Interviewer: What surface of the target does this binder cover?

Designer: A patch made mostly of beta strands on the B- and T-lymphocyte attenuator-like protein of Atlantic herring, Clupea harengus. The structures and binding outcomes here are all predictions, with no experimental affinity data behind them.

Interviewer: The target sequence is: MRMKEQPAMKTLLALLLWCIICPDGNAEDDECSPYVRVRRDTVWKVLEMSTLTLSCPVIYCEEPPVVTWCKLMDVENCTSLSENPNVRIWQQMPNNTEENLTISYMVIQKITKNDSGLYRCSGSAYAPGRPIRVNVTGK

The starting minibinder, 81 residues long, is: QPIDLEAIEAIADGGLRATPLEDGRVLVVFATSDPDAQRAVARALRERFGDDLSRILFVYSDEDGNNVQSDEAQIDELVAQ

Computed backbone of the complex, before any changes:
Amino acid sequence: MRMKEQPAMKTLLALLLWCIICPDGNAEDDECSPYVRVRRDTVWKVLEMSTLTLSCPVIYCEEPPVVTWCKLMDVENCTSLSENPNVRIWQQMPNNTEENLTISYMVIQKITKNDSGLYRCSGSAYAPGRPIRVNVTGK
Amino acid sequence: QPIDLEAIEAIADGGLRATPLEDGRVLVVFATSDPDAQRAVARALRERFGDDLSRILFVYSDEDGNNVQSDEAQIDELVAQ
Repeated sequence: MRMKEQPAMKTLLALLLWCIICPDGNAEDDECSPYVRVRRDTVWKVLEMSTLTLSCPVIYCEEPPVVTWCKLMDVENCTSLSENPNVRIWQQMPNNTEENLTISYMVIQKITKNDSGLYRCSGSAYAPGRPIRVNVTGK
Repeated sequence: QPIDLEAIEAIADGGLRATPLEDGRVLVVFATSDPDAQRAVARALRERFGDDLSRILFVYSDEDGNNVQSDEAQIDELVAQ
């Protein structure tokens, strides 16, 4: 029987649309993939001697990771910031969100032009995020 | 005294996101790059929060798409333009 039976054709189209987003074809898409949500080419501009707060949103699966920060000295060298006394790092989960999201904040007080450069955040269980450029400008 | 996050997010037709920080400051992000809108938001923050403006970090996008983080003095400079 053919296209003339409109209920059967509408059911078939609904099944086709359902299969495009259907769970059996996309069962692996239901699997959680943790990642650092930092856009490519992210730049922060801040005036020298002020306080800079960078954010690093991380999507996690089961447990929120400990987010770490480092400054890129070159392509292969990223110097950890966890022991820098001028840097404070903390995490919090935002209110009113349905996703497994934690946000790490890195604060540099009394920032100088020497603090300009590329910074990176990473979760303990996955690849680092994209670099964040910090541009400290003079008055 | 906590900063009223709802009051912040009511500015600019909900184009602002307010995130409290551990040190008692609030990070206020405005994603729109329109300079007139940015100045209007800066003015509204100045007018609404008075002495509490020192606890606001205002983030906006410049014409090149860079995130610009502004403290109280820089908010006041933006208002004066």

How do they meet?

Designer: The binder's fourth strand pairs with the target's backbone at V43 and K45, while its first strand and the following loop rest against the target's Y105 and W90. This design begins as the current lead. Each step swaps binder residues in the current lead, and only improvements carry forward.

Interviewer: Does N67->L help or hurt?

Designer: It is predicted to hurt. Binder N67, in the fourth strand, makes backbone hydrogen bonds with target V43 and K45 and lies against W44. With leucine, the binder cannot be placed reliably. Leucine has the same backbone groups available, so the old contacts don't explain the loss.

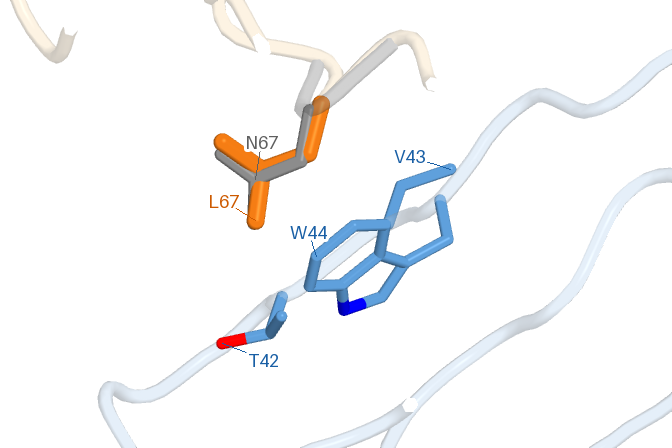
Binder swap N67->L, with the old side chain gray, the new one orange, and target T42, V43 and W44 blue. Here and below, any dashes link polar atoms that lie close in one sampled model; the description keeps to bonds found in a majority of the models.

Interviewer: What do V29->E, F30->L and N67->Y together do to binding?

Designer: Nothing notable; predicted binding holds steady, so none is kept. The tyrosine preserves the strand pairing and touches target T42 as well as W44. In the binder's second strand, E29 gains a hydrogen bond to target Y105, while position 30 stays out of contact. Binder T19 also bonds to Y105. Extra contacts need not add up to a gain.

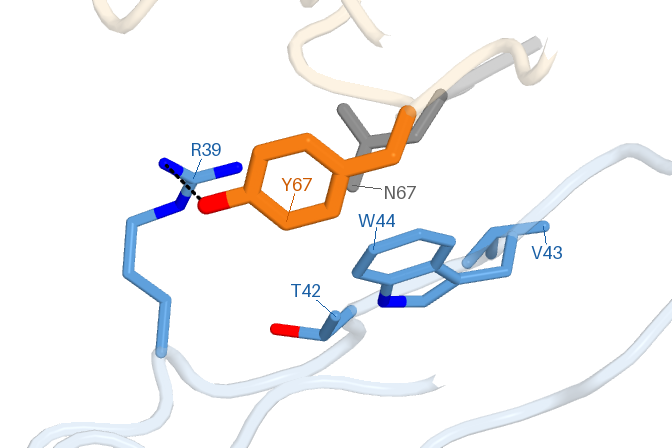
Binder swap N67->Y beside target R39, T42, V43 and W44.

Interviewer: If we swap in N67->T, does the binder hold on any differently?

Designer: Yes, it is expected to lose hold. No dependable arrangement replaces the pairing with target V43 and K45. Threonine generally suits strands, so strand preference alone seems insufficient here.

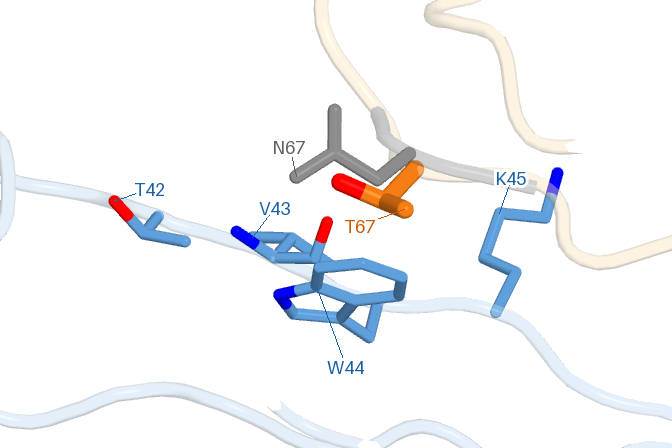
Binder swap N67->T laid onto the earlier pose, with target T42, V43, W44 and K45.

Interviewer: Does E77->K help or hurt?

Designer: Neither, by prediction. Binder E77, in the fourth helix, only grazes target K139, and lysine finds no lasting partner. Such a marginal contact probably makes the charge unimportant.

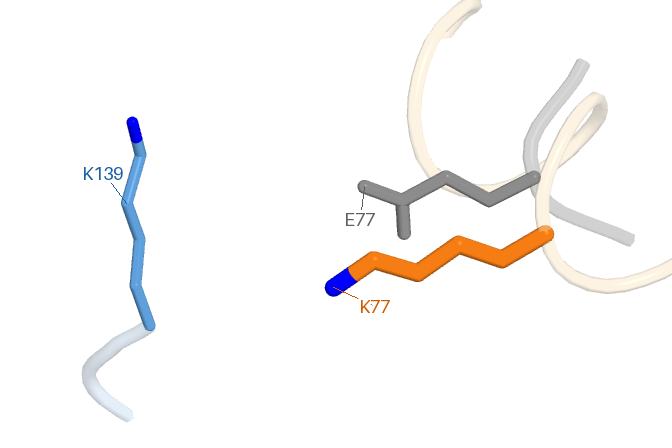
Binder swap E77->K near target K139.

Interviewer: What does E22->L do to binding?

Designer: Computed binding stays about level. Glutamate and leucine both lean on target W90 from this binder loop, so simply making the side chain hydrophobic appears to add little.

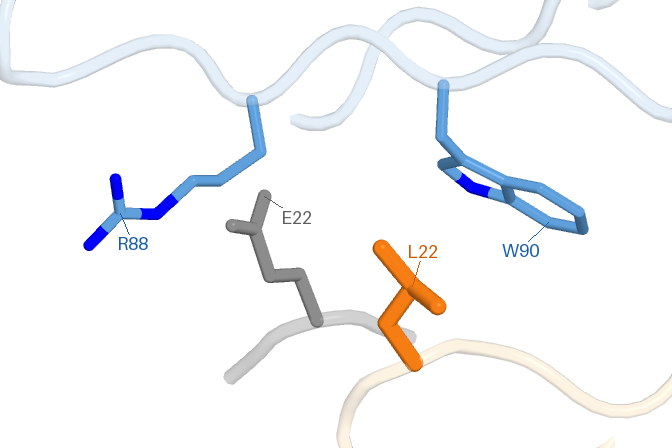
Binder swap E22->L with target R88 and W90.

Interviewer: With D23->E, does the binder hold on any differently?

Designer: Not really; the prediction is much as before. Binder D23, in the same loop, has no regular partner, whereas the longer glutamate reaches target R88 for a salt bridge. The cost of taking those charges out of water may offset their attraction. The starting design remains the current lead.

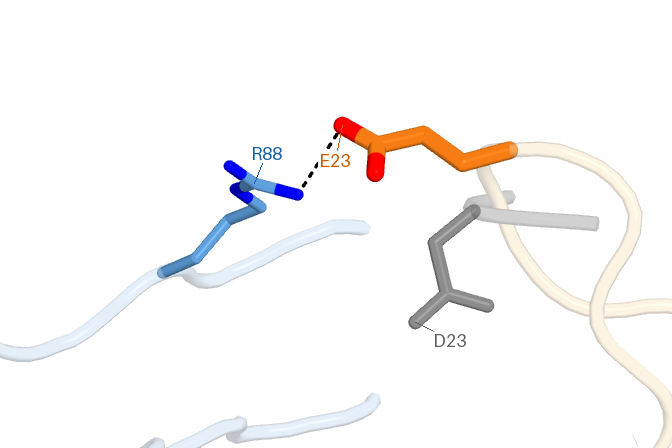
Binder swap D23->E with target R88.

Interviewer: Does E22->Y help or hurt?

Designer: It helps predicted binding and becomes the current lead. Where glutamate touches only target W90, tyrosine lies against R88, W90 and V107 and hydrogen-bonds to Q109. A broad ring with a polar tip plausibly suits this mixed surface, offering something leucine lacks.

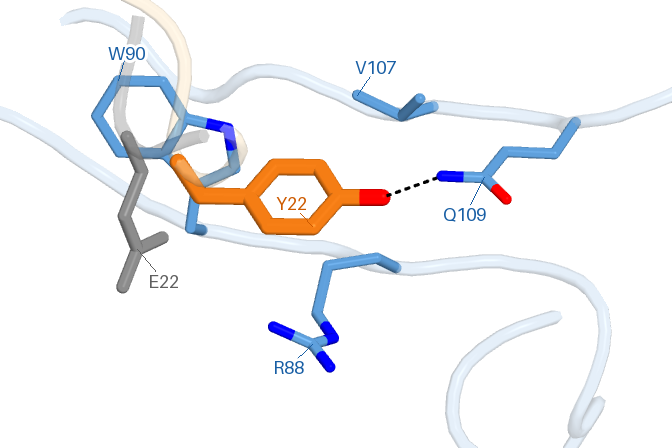
Binder swap E22->Y among target R88, W90, V107 and Q109.

Interviewer: What does S70->Y do to binding?

Designer: It greatly weakens predicted binding. Binder S70, in the fourth strand, has no persistent contact with the target, yet tyrosine leaves the binding arrangement uncertain. Its bulk might disturb the strand that pairs with the target, though the contacts cannot establish that.

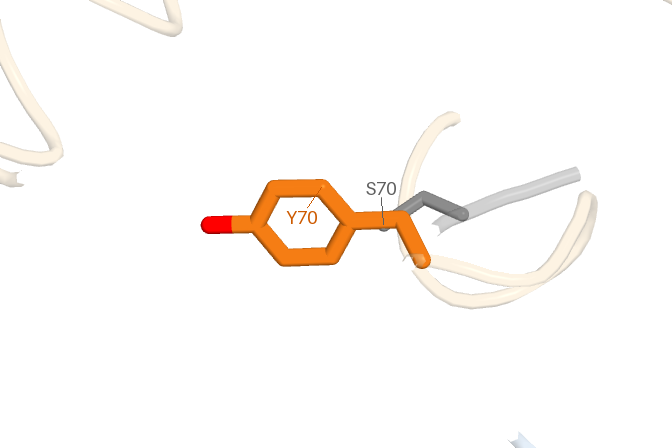
Binder swap S70->Y laid onto the earlier pose, with no target residue close enough to draw.

Interviewer: If we swap in E6->A, does the hold change?

Designer: Yes, the binder is predicted to hold on better, and the swap is kept. Neither residue engages the target from this position in the first helix. Alanine favors helices and may steady the fold, but no contact explains the gain.

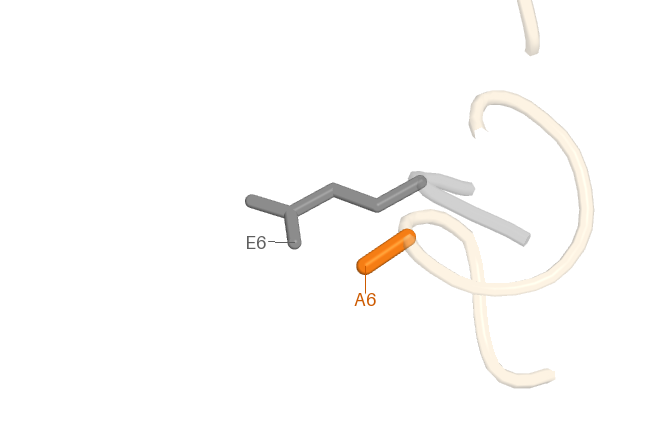
Binder swap E6->A, with no target residue near enough to show.

Interviewer: Do Q1->M, S61->T and V79->I together help or hurt?

Designer: They help in the prediction, and all three join the current lead. They sit in the opening loop, third strand and fourth helix, none engaging the target before or after. Elsewhere, binder Q69 gains a hydrogen bond to target T53, while binder L57, N66 and V68 lose touch with target T51, V43 and K45, respectively. The effect looks indirect, and no single swap can take credit.

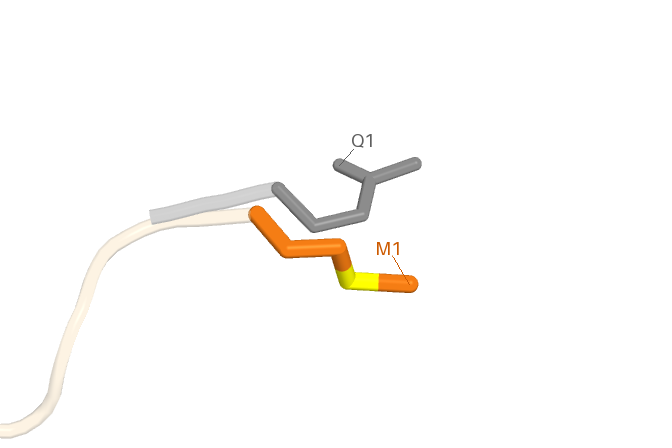
Binder swap Q1->M, with no target residue within drawing range.

Interviewer: What do T19->F, Y22->E and Q69->G do to binding?

Designer: They sharply weaken computed binding. In the current lead, binder T19 meets target Y105, binder Y22 covers the patch around target W90, and binder Q69 hydrogen-bonds to target T51 and T53 while resting against L52. The variant has no trustworthy placement. With the first strand, loop and fourth strand altered at once, the blame cannot be divided.

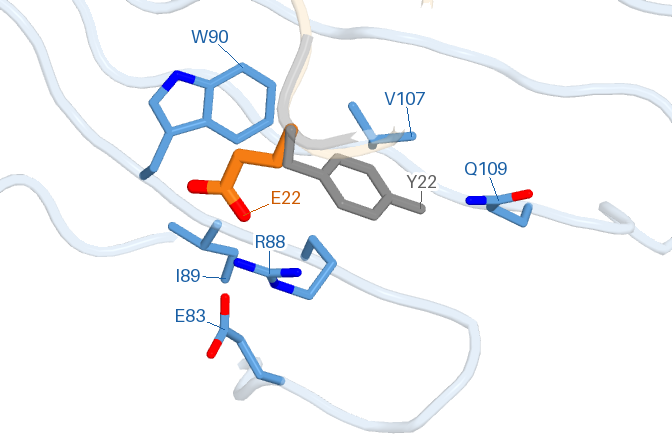
Binder swap Y22->E laid onto the earlier pose, with target E83, R88, I89, W90, V107 and Q109.

Interviewer: With R25->Q, does the binder hold on any differently?

Designer: Yes, its modelled hold is far weaker. Binder R25 reaches from the second strand to lie against target T51 and hydrogen-bond with it. The shorter glutamine loses that contact, and binder Q69 also loses a hydrogen bond to target T53. Arginine's reach may support this whole polar cluster.

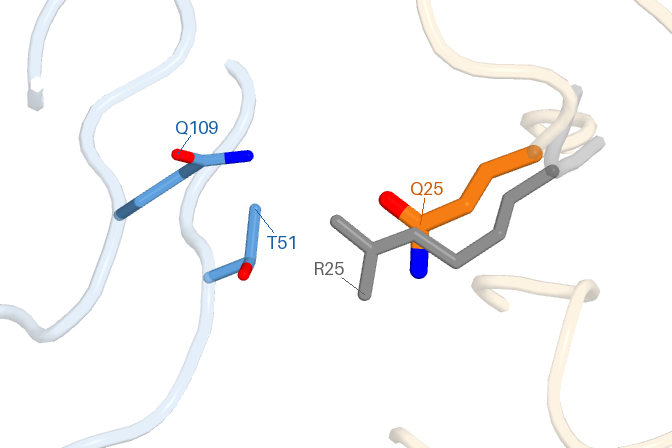
Binder swap R25->Q with target T51 and Q109.

Interviewer: Does R25->E help or hurt?

Designer: It hurts predicted binding badly. Glutamate only brushes target T51, the hydrogen bond is gone, and the binder shifts position. Since neutral glutamine also fares poorly, losing arginine's length and hydrogen-bonding head is a likelier explanation than negative charge alone.

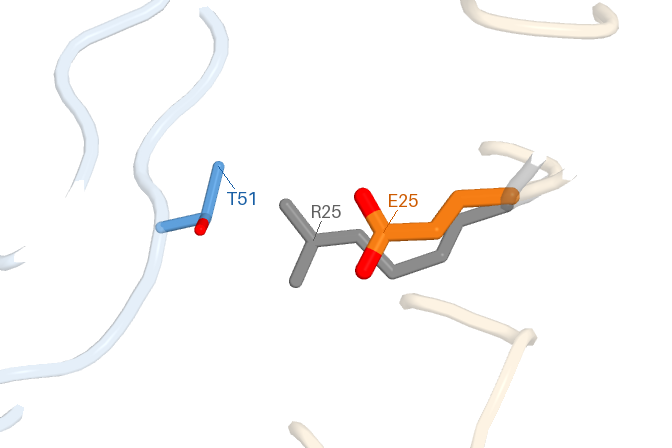
Binder swap R25->E near target T51, with the old binder laid onto the new pose.

Interviewer: What does Y22->E alone do to binding?

Designer: It weakens predicted binding considerably. Glutamate still meets target W90 and forms a salt bridge with R88, but gives up V107 and the hydrogen bond to Q109. A charge pair apparently cannot replace the ring's broad coverage, so tyrosine stays.

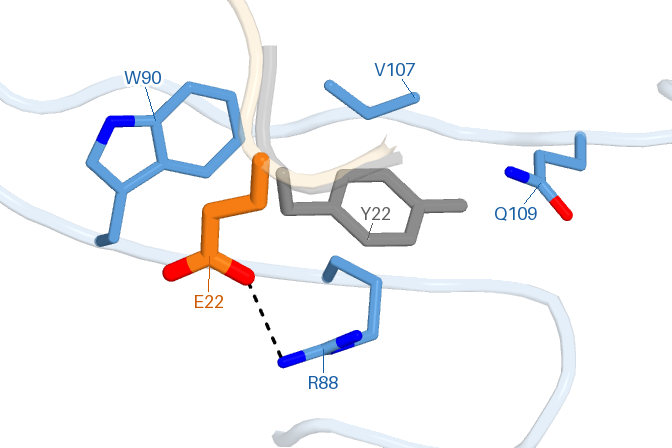
Binder swap Y22->E with target R88, W90, V107 and Q109.

Interviewer: If we swap in Q69->M, does the hold change?

Designer: Yes, the binder is expected to lose much of its hold, and its position becomes uncertain. Binder Q69 hydrogen-bonds to the backbone of target T51 and T53 and nestles against L52. Methionine is similar in size but lacks the amide, suggesting that this stretch of target backbone needs a polar partner.

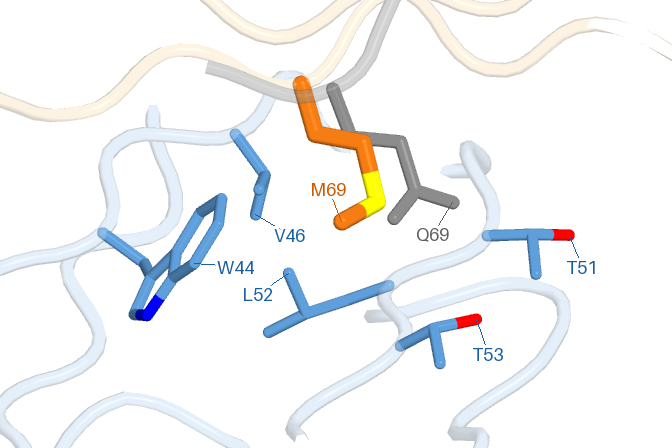
Binder swap Q69->M with target W44, V46, T51, L52 and T53.

Interviewer: Does L27->Y help or hurt?

Designer: It helps, as computed, and enters the current lead. In the second strand, leucine rests on target T53, whereas tyrosine only skims W44, T53 and S55. Elsewhere, binder P20 and Y22 gain backbone hydrogen bonds to target Q92, and binder L21 replaces T19 against target Y105. Binder Y22 also leaves target R88 and V107. The benefit may come from resettling the neighboring strand and loop.

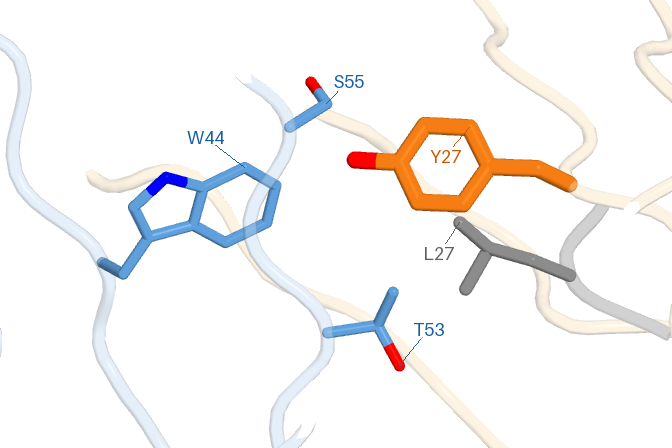
Binder swap L27->Y with target W44, T53 and S55.

Interviewer: What does D62->G do to binding?

Designer: It severely weakens predicted binding. Binder D62, in the third strand, forms a salt bridge with target K45 that glycine cannot make. Binder D64 picks up that lysine and binder N66 regains target V43, but these don't compensate. The bridge's placement may matter, or flexible glycine may loosen the strand.

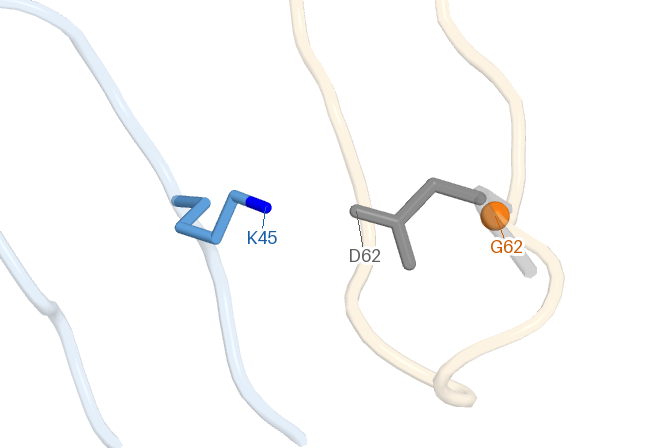
Binder swap D62->G with target K45.

Interviewer: Which design comes out best overall?

Designer: The one carrying Q1->M, E6->A, E22->Y, L27->Y, S61->T and V79->I. It is predicted to bind far better than the start, and its interface is modelled with confidence.

Its sequence is: MPIDLAAIEAIADGGLRATPLYDGRVYVVFATSDPDAQRAVARALRERFGDDLSRILFVYTDEDGNNVQSDEAQIDELIAQ

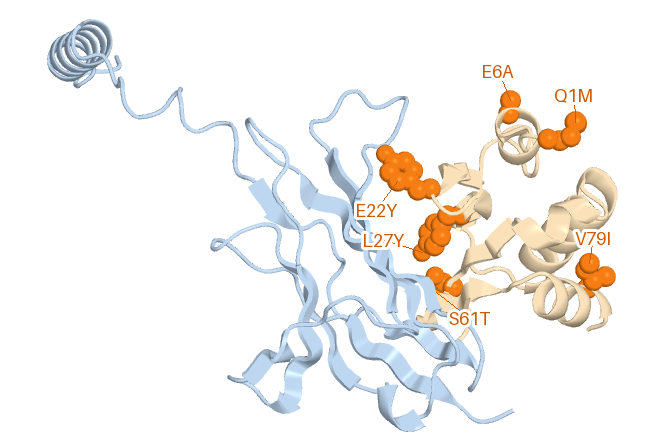
The whole final complex, with the target pale blue, the binder pale orange, and side chains that differ from the start as orange spheres.

Interviewer: So what does this target want from a binder?

Designer: The predictions favor a strand paired with target V43 and K45, with asparagine at binder position 67; tyrosine there is tolerated alongside two other swaps. Around that pairing, they favor an acidic D62 facing target K45, an amide-bearing Q69 at target L52 and T53, and a long, basic R25, which ends up hydrogen-bonded to target T53. Binder V59 supplies a hydrophobic contact with target W44, though no swap tests it.

At the other patch, they favor an aromatic Y22 against target W90, with binder L21 covering target W90 and Y105 and backbone hydrogen bonds reaching target Q92. Tyrosine at binder position 27 seems to encourage that arrangement, and swaps away from the interface can help too.

They argue against leucine or threonine at binder position 67, tyrosine at 70, methionine at 69, glycine at 62, glutamate at 22, and glutamine or glutamate at 25. An added salt bridge or hydrogen bond does not, by itself, promise stronger predicted binding.